# Editing a nanobody against an Alicyclobacillaceae ferredoxin subunit

A tryptophan just past the N terminus was the largest side chain in this binding site, a patch of strands and loops on the non-heme iron oxygenase ferredoxin subunit from Alicyclobacillaceae. The binder was a 123-residue nanobody (VHH). Every structure here, and every verdict on whether binding rose, fell or held, was computed rather than measured.

Target sequence: MTWIPIGKETEVPLAEMKRFTVEDTDIAVYHLNKGWYASIDLCTHQDCSLVEGEIENEEIVCPCHGGAFNIVTGKATRMPCVAPVETFPIRVVNGLIEVDFT

Starting nanobody: QVQLVESGGGLAKPGGSLRLSCVATGTISKYSVMGWYRQAPGKDRELVAEIWPTGSTDYADSVKGRFTISRDDAKNAVYLQMSDLKSEDTAVYYCNIIESVGSYRDPSLEEYWGQGTRVTVSS

Modelled complex:
Amino acid sequence: MTWIPIGKETEVPLAEMKRFTVEDTDIAVYHLNKGWYASIDLCTHQDCSLVEGEIENEEIVCPCHGGAFNIVTGKATRMPCVAPVETFPIRVVNGLIEVDFT
Amino acid sequence: QVQLVESGGGLAKPGGSLRLSCVATGTISKYSVMGWYRQAPGKDRELVAEIWPTGSTDYADSVKGRFTISRDDAKNAVYLQMSDLKSEDTAVYYCNIIESVGSYRDPSLEEYWGQGTRVTVSS
């Protein structure tokens, strides 16, 4: 397990999300009331960025065709999305956002 | 015990250039955040530049376009190329490295500071 610092917590205010690129991988980071979550940014249905969509409660609505995923689990929750998105452990330590890709 | 050793400071004229180097003893994670801070006499220490494991960089507005931070993880080193130096760049420059330590369930950060290298820019 390897925690990678990717940015400052102030870059993602409550109820917002932001894309971070780690090496060649785009990651969506979500700051929800329940805590911090991270997933792959690329929608599994189409080549669309999830951070360009809308957060609805604990779901992320893909901007291209209106599919959605549960942010906590990565499971597809709304057609046309069927396959889940990969999620990653995430934490905030002393104001730094860290993600585990292992 | 990690120790940071800065070098490359000194006297420069306005418009001149200097390159600061900072080398860590021991092993530093490639997933560390590395940076340069500076402190002028009677002023608070301020961030100059930082570089993340992602390769992302941040600069103070006062140095954008003039300073470039870089890192060499194989050498445990971070560098600051300073160009177009101005008198307001006069300060002691400090190297800073932050790395994640602790367990998966009990995370923490270790923060290391160098002793500083003086940069003086004057006619």

Numbering runs sequentially along each chain and follows no antibody scheme. All edits were made in the binder, each time to the best version so far, called the working design.

## Trial 1: I98V/S100T/Y104I/P107G

The complex bearing I98V/S100T/Y104I/P107G was predicted to be far looser than the starting one. All four positions lay in CDR3. Binder I98 had grazed target L96, and S100 had hydrogen bonded to target R91 and E98. Binder Y104 had rested against target M1, W3 and P89, and P107 against target R91 and V93. The variant could not be placed reliably, and no single edit could be blamed.

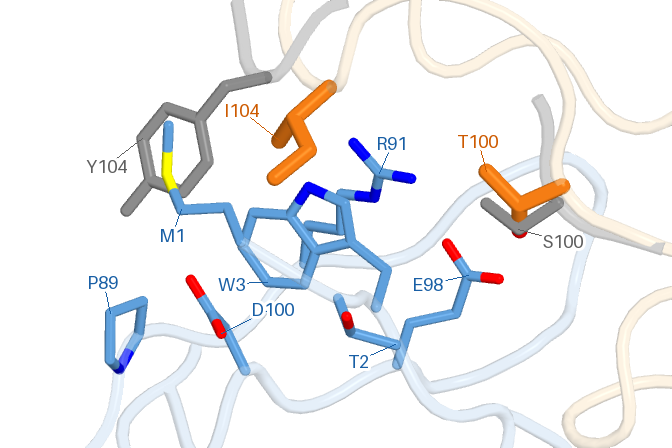
Y104I and S100T overlaid on the earlier pose near target W3, R91 and E98, with old side chains gray, new ones orange and target residues blue. In every panel, a dashed line is a polar contact in that particular model; the discussion ignores those that don't recur across predictions.

## Trial 2: I98Y

I98Y yielded a binder expected to grip the target much less firmly. The original isoleucine only brushed target L96, and the tyrosine variant had no trustworthy pose. The larger ring may have been hard to accommodate in this version of CDR3, though the contacts did not show why.

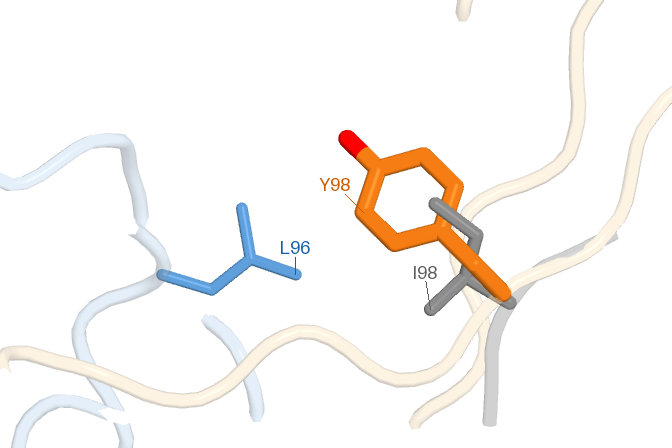
I98Y superimposed on the earlier pose beside target L96.

## Trial 3: P53V/S100F

The P53V/S100F variant's predicted affinity decreased sharply. Binder P53, in CDR2, had sat against target P5, while S100 had hydrogen bonded to target R91 and E98. No dependable pose emerged. Phenylalanine has no hydroxyl to offer that charged pair, which was a plausible cost, but losing the rigid proline could also have mattered.

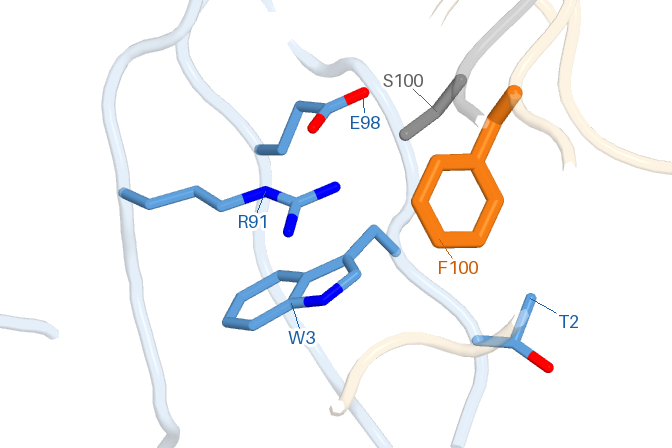
S100F overlaid on the earlier pose near target W3, R91 and E98.

## Trial 4: P53L/P107Y

Relative to the working design, P53L/P107Y made the nanobody a far poorer binder in the predictions. Binder P53 had touched target P5, and P107 had touched target R91 and V93. Both edits added bulk and removed a backbone constraint, either of which might explain why the placement became uncertain.

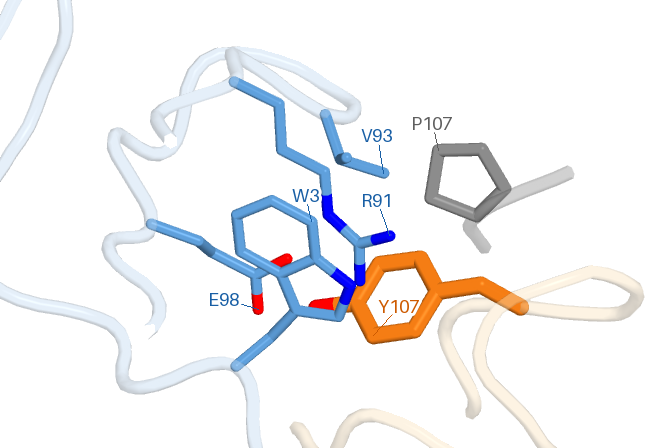
P107Y superimposed on the earlier pose near target R91, V93 and E98.

## Trial 5: Y104L

Introduced alone, Y104L gave a computed affinity that was severely compromised. The tyrosine had lain against target M1, W3 and P89, whereas the leucine variant found no convincing pose. Leucine is hydrophobic but has neither a ring nor a polar group, so hydrophobicity alone appeared insufficient here.

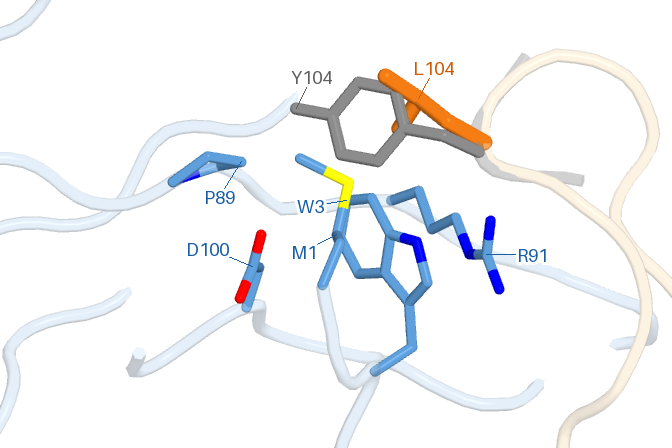
Y104L with target M1, W3, P89, R91 and D100.

## Trial 6: W52F/S108G

With mutant W52F/S108G, predicted binding was roughly preserved. In CDR2, binder F52 kept the tryptophan's contacts with target P5, I6, G7 and L96, but not with K8. In CDR3, G108 lost the serine's faint touch on target V93. Binder D58 gained a salt bridge to target K8, while binder L109 left target L96. These shifts may have cancelled out, and the starting sequence remained the working design.

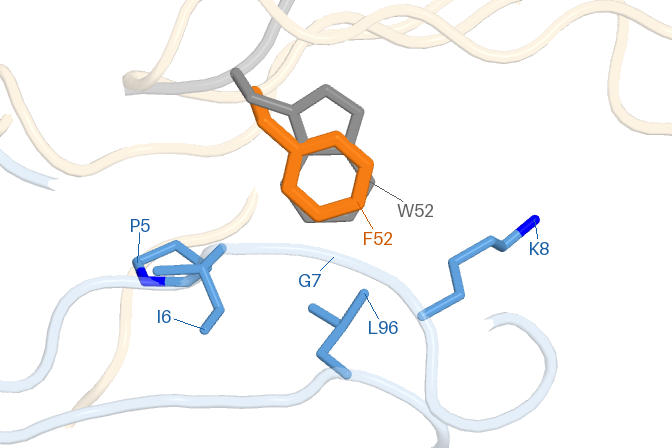
W52F beside target P5, I6, G7, K8 and L96.

## Trial 7: T54F

The complex carrying T54F was predicted to be tighter than with the working design. This CDR2 threonine had contacted target I6 and V22, and the phenylalanine reached I4, V22 and E23, probably covering more nonpolar surface. Binder P53 also picked up target I4, and Y104 gained a backbone hydrogen bond to target W3, although P107 lost target V93. T54F was carried forward.

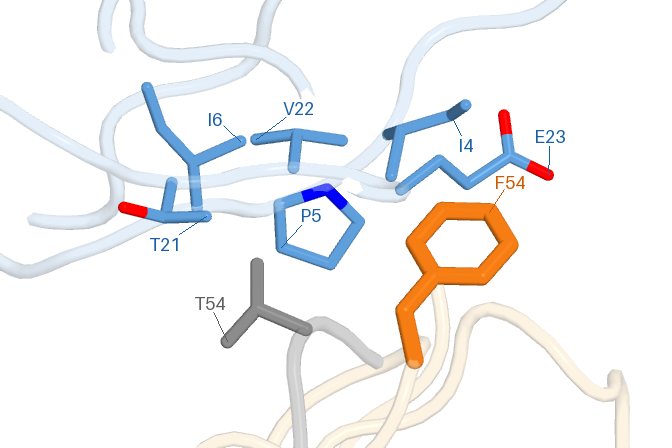
T54F among target I4, I6, V22 and E23.

## Trial 8: W52L/F54T/I98F/Y104R

W52L/F54T/I98F/Y104R produced a binder modelled to hold the target far less firmly, with no reliable pose. It removed the binder's ring at 52 from target P5 through K8, undid the previous gain and enlarged residue 98 beside target L96. Binder Y104 had by now been contacting target M1, W3 and D100, with a hydrogen bond to D100 and backbone hydrogen bonds to W3 and R91. An arginine near target R91 might have been repelled, but that effect was not isolated.

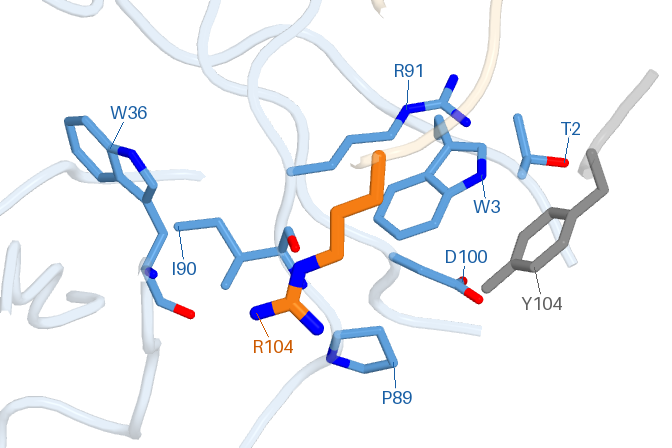
Y104R overlaid on the earlier pose near target W3, R91 and D100.

## Trial 9: P107G

The P107G variant's computed affinity went down. The proline had pressed against target R91, whereas glycine only skimmed R91 and V93. Binder Y104 also lost its packing and hydrogen bond with target D100. In this background, the proline may have held CDR3 in a shape that supported the tyrosine.

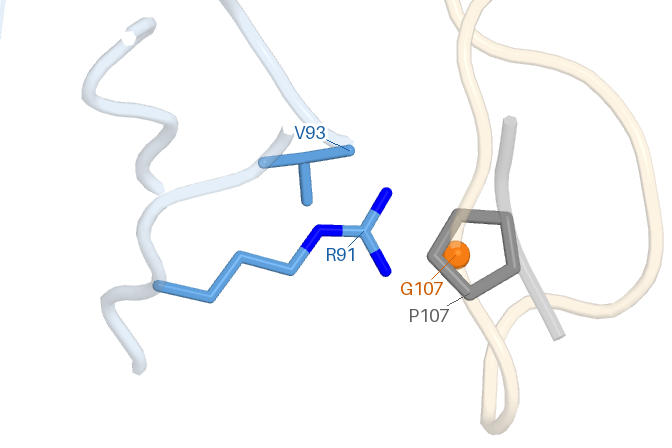
P107G next to target R91 and V93.

## Trial 10: P53D/F54T/S100N/Y104E

Compared with the working design, P53D/F54T/S100N/Y104E made for a much poorer predicted binder, and its position on the target was unresolved. An aspartate replaced the binder proline that had met nonpolar target I4 and P5, and the ring at 54 was gone. The edits also replaced binder S100, which had hydrogen bonded to target E98, and Y104, which had lain against target W3. Their individual costs could not be separated.

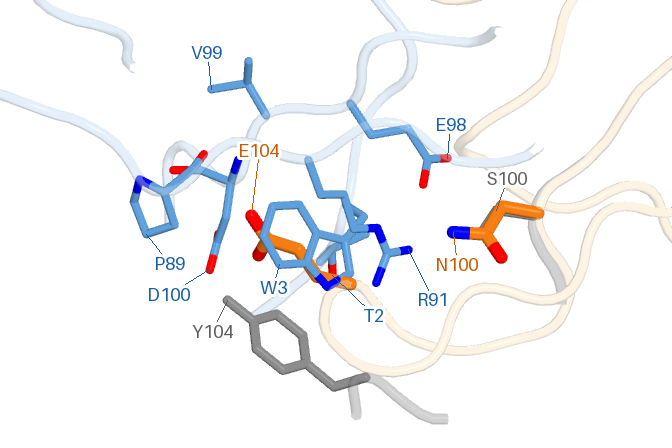
Y104E and S100N superimposed on the earlier pose near target W3, R91, E98 and D100.

## Trial 11: F54T/Y104P

Introducing F54T/Y104P left the expected affinity badly compromised, without a credible pose. Residue 54 lost the ring that had covered target I4, V22 and E23. At 104, proline restricted the backbone and removed its amide hydrogen, a likely problem where the binder had made backbone hydrogen bonds to target W3 and R91.

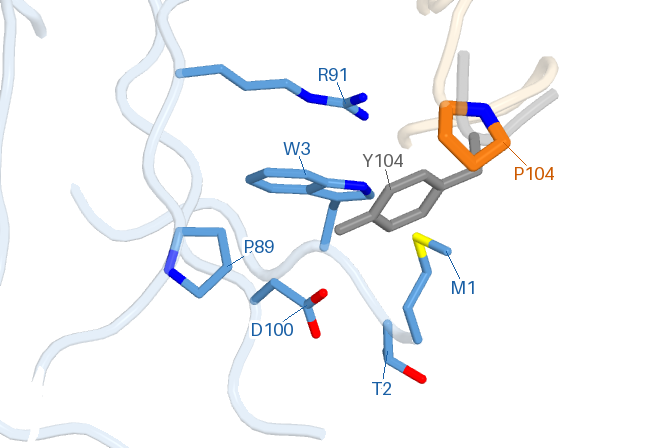
Y104P with target M1, W3, R91 and D100.

## Trial 12: F54T/S56D/Y104G/D106L

For mutant F54T/S56D/Y104G/D106L, predicted binding was greatly diminished. Neither binder S56, in CDR2, nor D106, in CDR3, had held a lasting target contact. The other edits stripped away the rings facing target V22 and W3. That loss was a possible cause, but with no secure pose the explanation remained tentative.

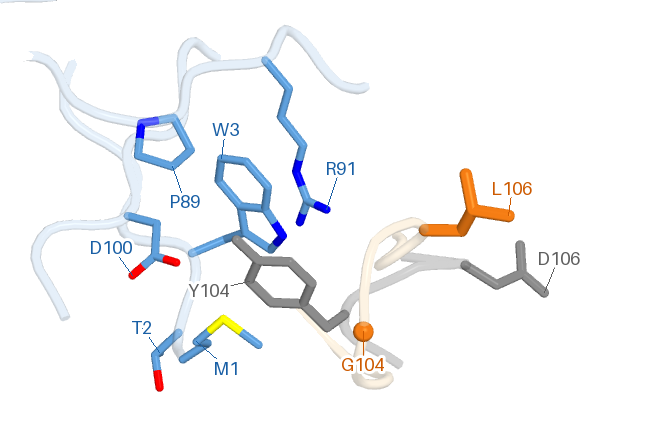
Y104G and D106L overlaid on the earlier pose near target M1, W3 and D100.

## Trial 13: F54T/Y104D

The complex formed with F54T/Y104D was computed to be tighter than with the working design. Binder T54 retained only target V22. D104 contacted target M1 and hydrogen bonded to W3, and binder P107 regained target V93.

Because F54T restored the original threonine, this variant differed from the start only by Y104D, so the aspartate accounted for its advantage over that sequence. A short polar side chain may have suited this spot, although the reduced set of contacts did not fully explain the gain. This became the working design.

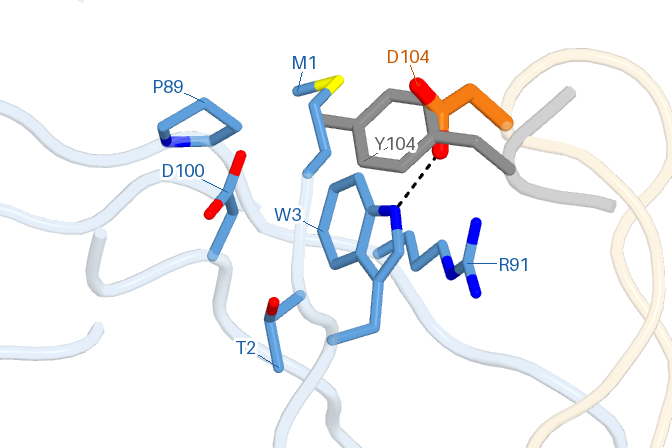
Y104D beside target M1, W3, R91 and D100.

## Trial 14: Y31D/V33I/P107I/S108I

Y31D/V33I/P107I/S108I yielded a binder predicted to grip much more weakly, with no dependable placement. In CDR1, Y31 had covered target T2 and I4, and V33 had met target P5. In CDR3, P107 had contacted target R91 and V93, and S108 had brushed V93. Exchanging the tyrosine for a small charged residue may have hurt, but both loops changed at once.

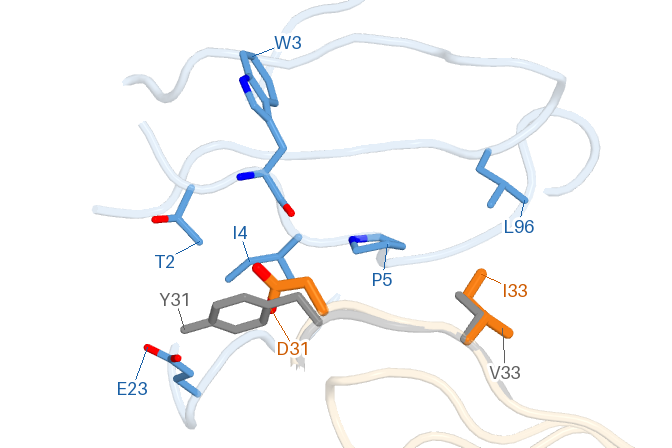
Y31D and V33I superimposed on the earlier pose near target T2, I4 and P5.

## Trial 15: Y31A/S103T/D104N/L109I

The Y31A/S103T/D104N/L109I variant's modelled affinity dropped steeply. Binder A31 merely grazed target W3, I4 and P5, where tyrosine had sat firmly on T2 and I4. In CDR3, I109 kept target N94 but lost the leucine's contacts with V93 and L96. Binder T103 brushed target R91 as serine had, and N104 kept the M1 contact and W3 hydrogen bond while also leaning on W3. The lost packing at 31 and 109 therefore seemed the likelier cause.

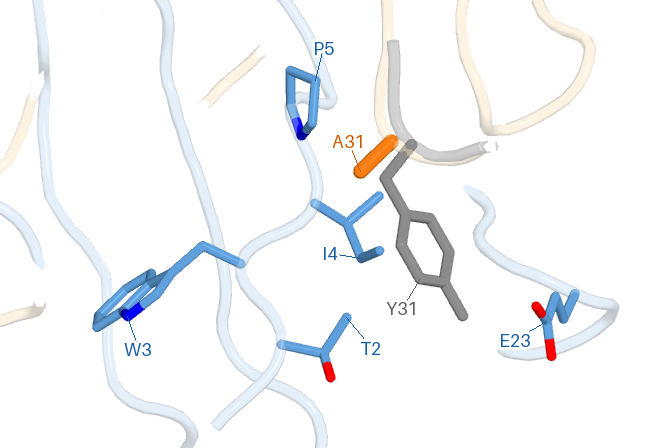
Y31A near target T2, W3, I4 and P5.

## Trial 16: W52F/T54F/S56N/S108E

Relative to the working design, W52F/T54F/S56N/S108E made the nanobody a better predicted binder. Binder F52 kept all the tryptophan's partners, and F54 extended from target V22 to I4 and E23. Where S56 had made no lasting contact, the longer asparagine hydrogen bonded to target E11 and the backbone of I6. E108, like the serine, only brushed target V93.

Binder E50 and D58 both settled against target K8, and D58 formed a salt bridge with it while escaping the like charge of target E11. The gain probably arose around CDR2, though no edit was isolated. All four were carried forward.

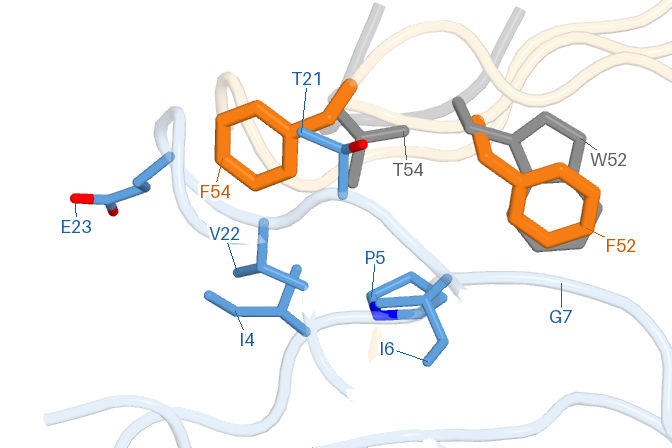
W52F and T54F along target I4, P5, I6, G7, V22 and E23.

## Trial 17: F54T/N56S

Introduced into the working design, F54T/N56S gave a lower predicted affinity. Binder T54 touched only target I6 in place of I4, V22 and E23, and S56 lost both of the asparagine's hydrogen bonds. Binder E50 and D58 also stopped packing against target K8. F54 and N56 thus appeared to matter as a pair, with their separate shares unknown.

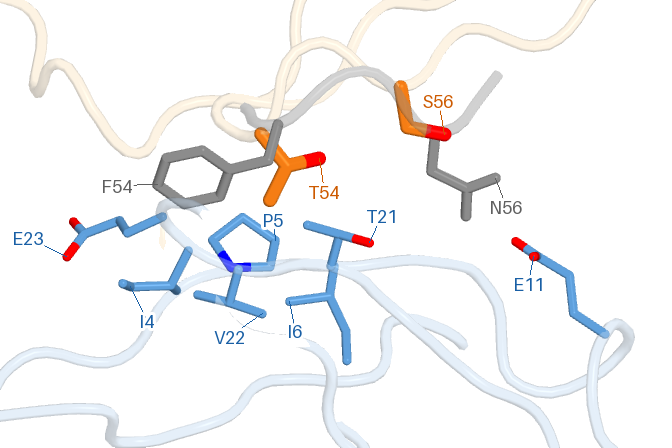
F54T and N56S near target I4, I6, E11, V22 and E23.

## Trial 18: I98Y/P107G

With mutant I98Y/P107G, predicted binding was enhanced. Binder Y98 rested on target L96, which isoleucine had only grazed. G107 exchanged the proline's packing on target R91 and V93 for a backbone hydrogen bond to N94. Three binder contacts were lost: P53 with target P5, F54 with I4, and D104 with M1.

Each edit had lowered predicted binding when tried alone in an earlier design. Glycine may have freed CDR3 to accommodate the tyrosine, or the intervening edits may have changed what the loop tolerated. Both were kept.

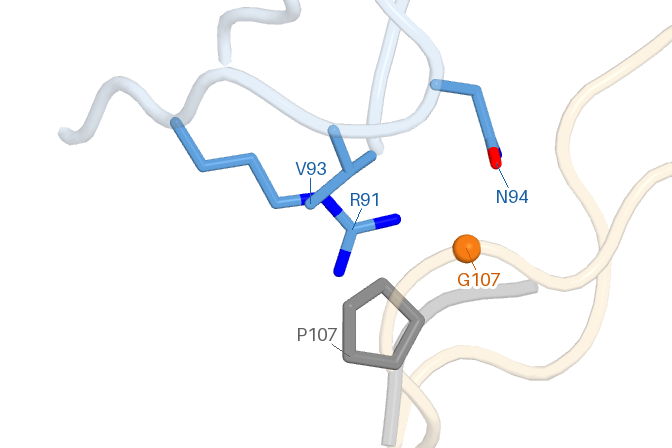
P107G beside target R91, V93 and N94.

## What the target wanted from a binder

The best design overall came from trial 18 and carried W52F/T54F/S56N/I98Y/Y104D/P107G/S108E. It had a confidently modelled interface and was predicted to bind far better than the start.

Final nanobody: QVQLVESGGGLAKPGGSLRLSCVATGTISKYSVMGWYRQAPGKDRELVAEIFPFGNTDYADSVKGRFTISRDDAKNAVYLQMSDLKSEDTAVYYCNIYESVGSDRDGELEEYWGQGTRVTVSS

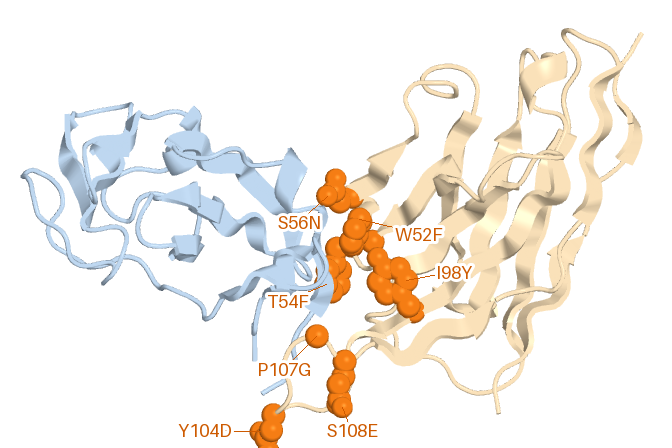
The whole final complex, with the target pale blue, the binder pale orange and side chains that differ from the start as orange spheres.

The predictions favored aromatic cover over the target's N-terminal stretch and nearby residues. Binder Y31 lay on target T2 and I4 and hydrogen bonded to E23, with the compact V33 on target P5. Binder F52 spanned target P5 through K8 and L96, where tryptophan also served, and F54 covered target V22 and E23. Around these rings, the models favored acidic binder E50 and D58 for target K8, and an amide at 56 for target E11 and the I6 backbone.

In CDR3, they favored the small hydroxyl side chain of S100 between target R91 and E98, and leucine at 109 against target N94. Tyrosine at 98, on target L96, and glycine at 107, bonded to target N94, were favored only together and in the later background. Aspartate was preferred at 104, although it held no notable contact in the final model.

The predictions argued against leucine or proline at 104. Variants that shrank Y31 or replaced P53 or S100 also fared poorly, though always with other edits present, so those warnings were less certain.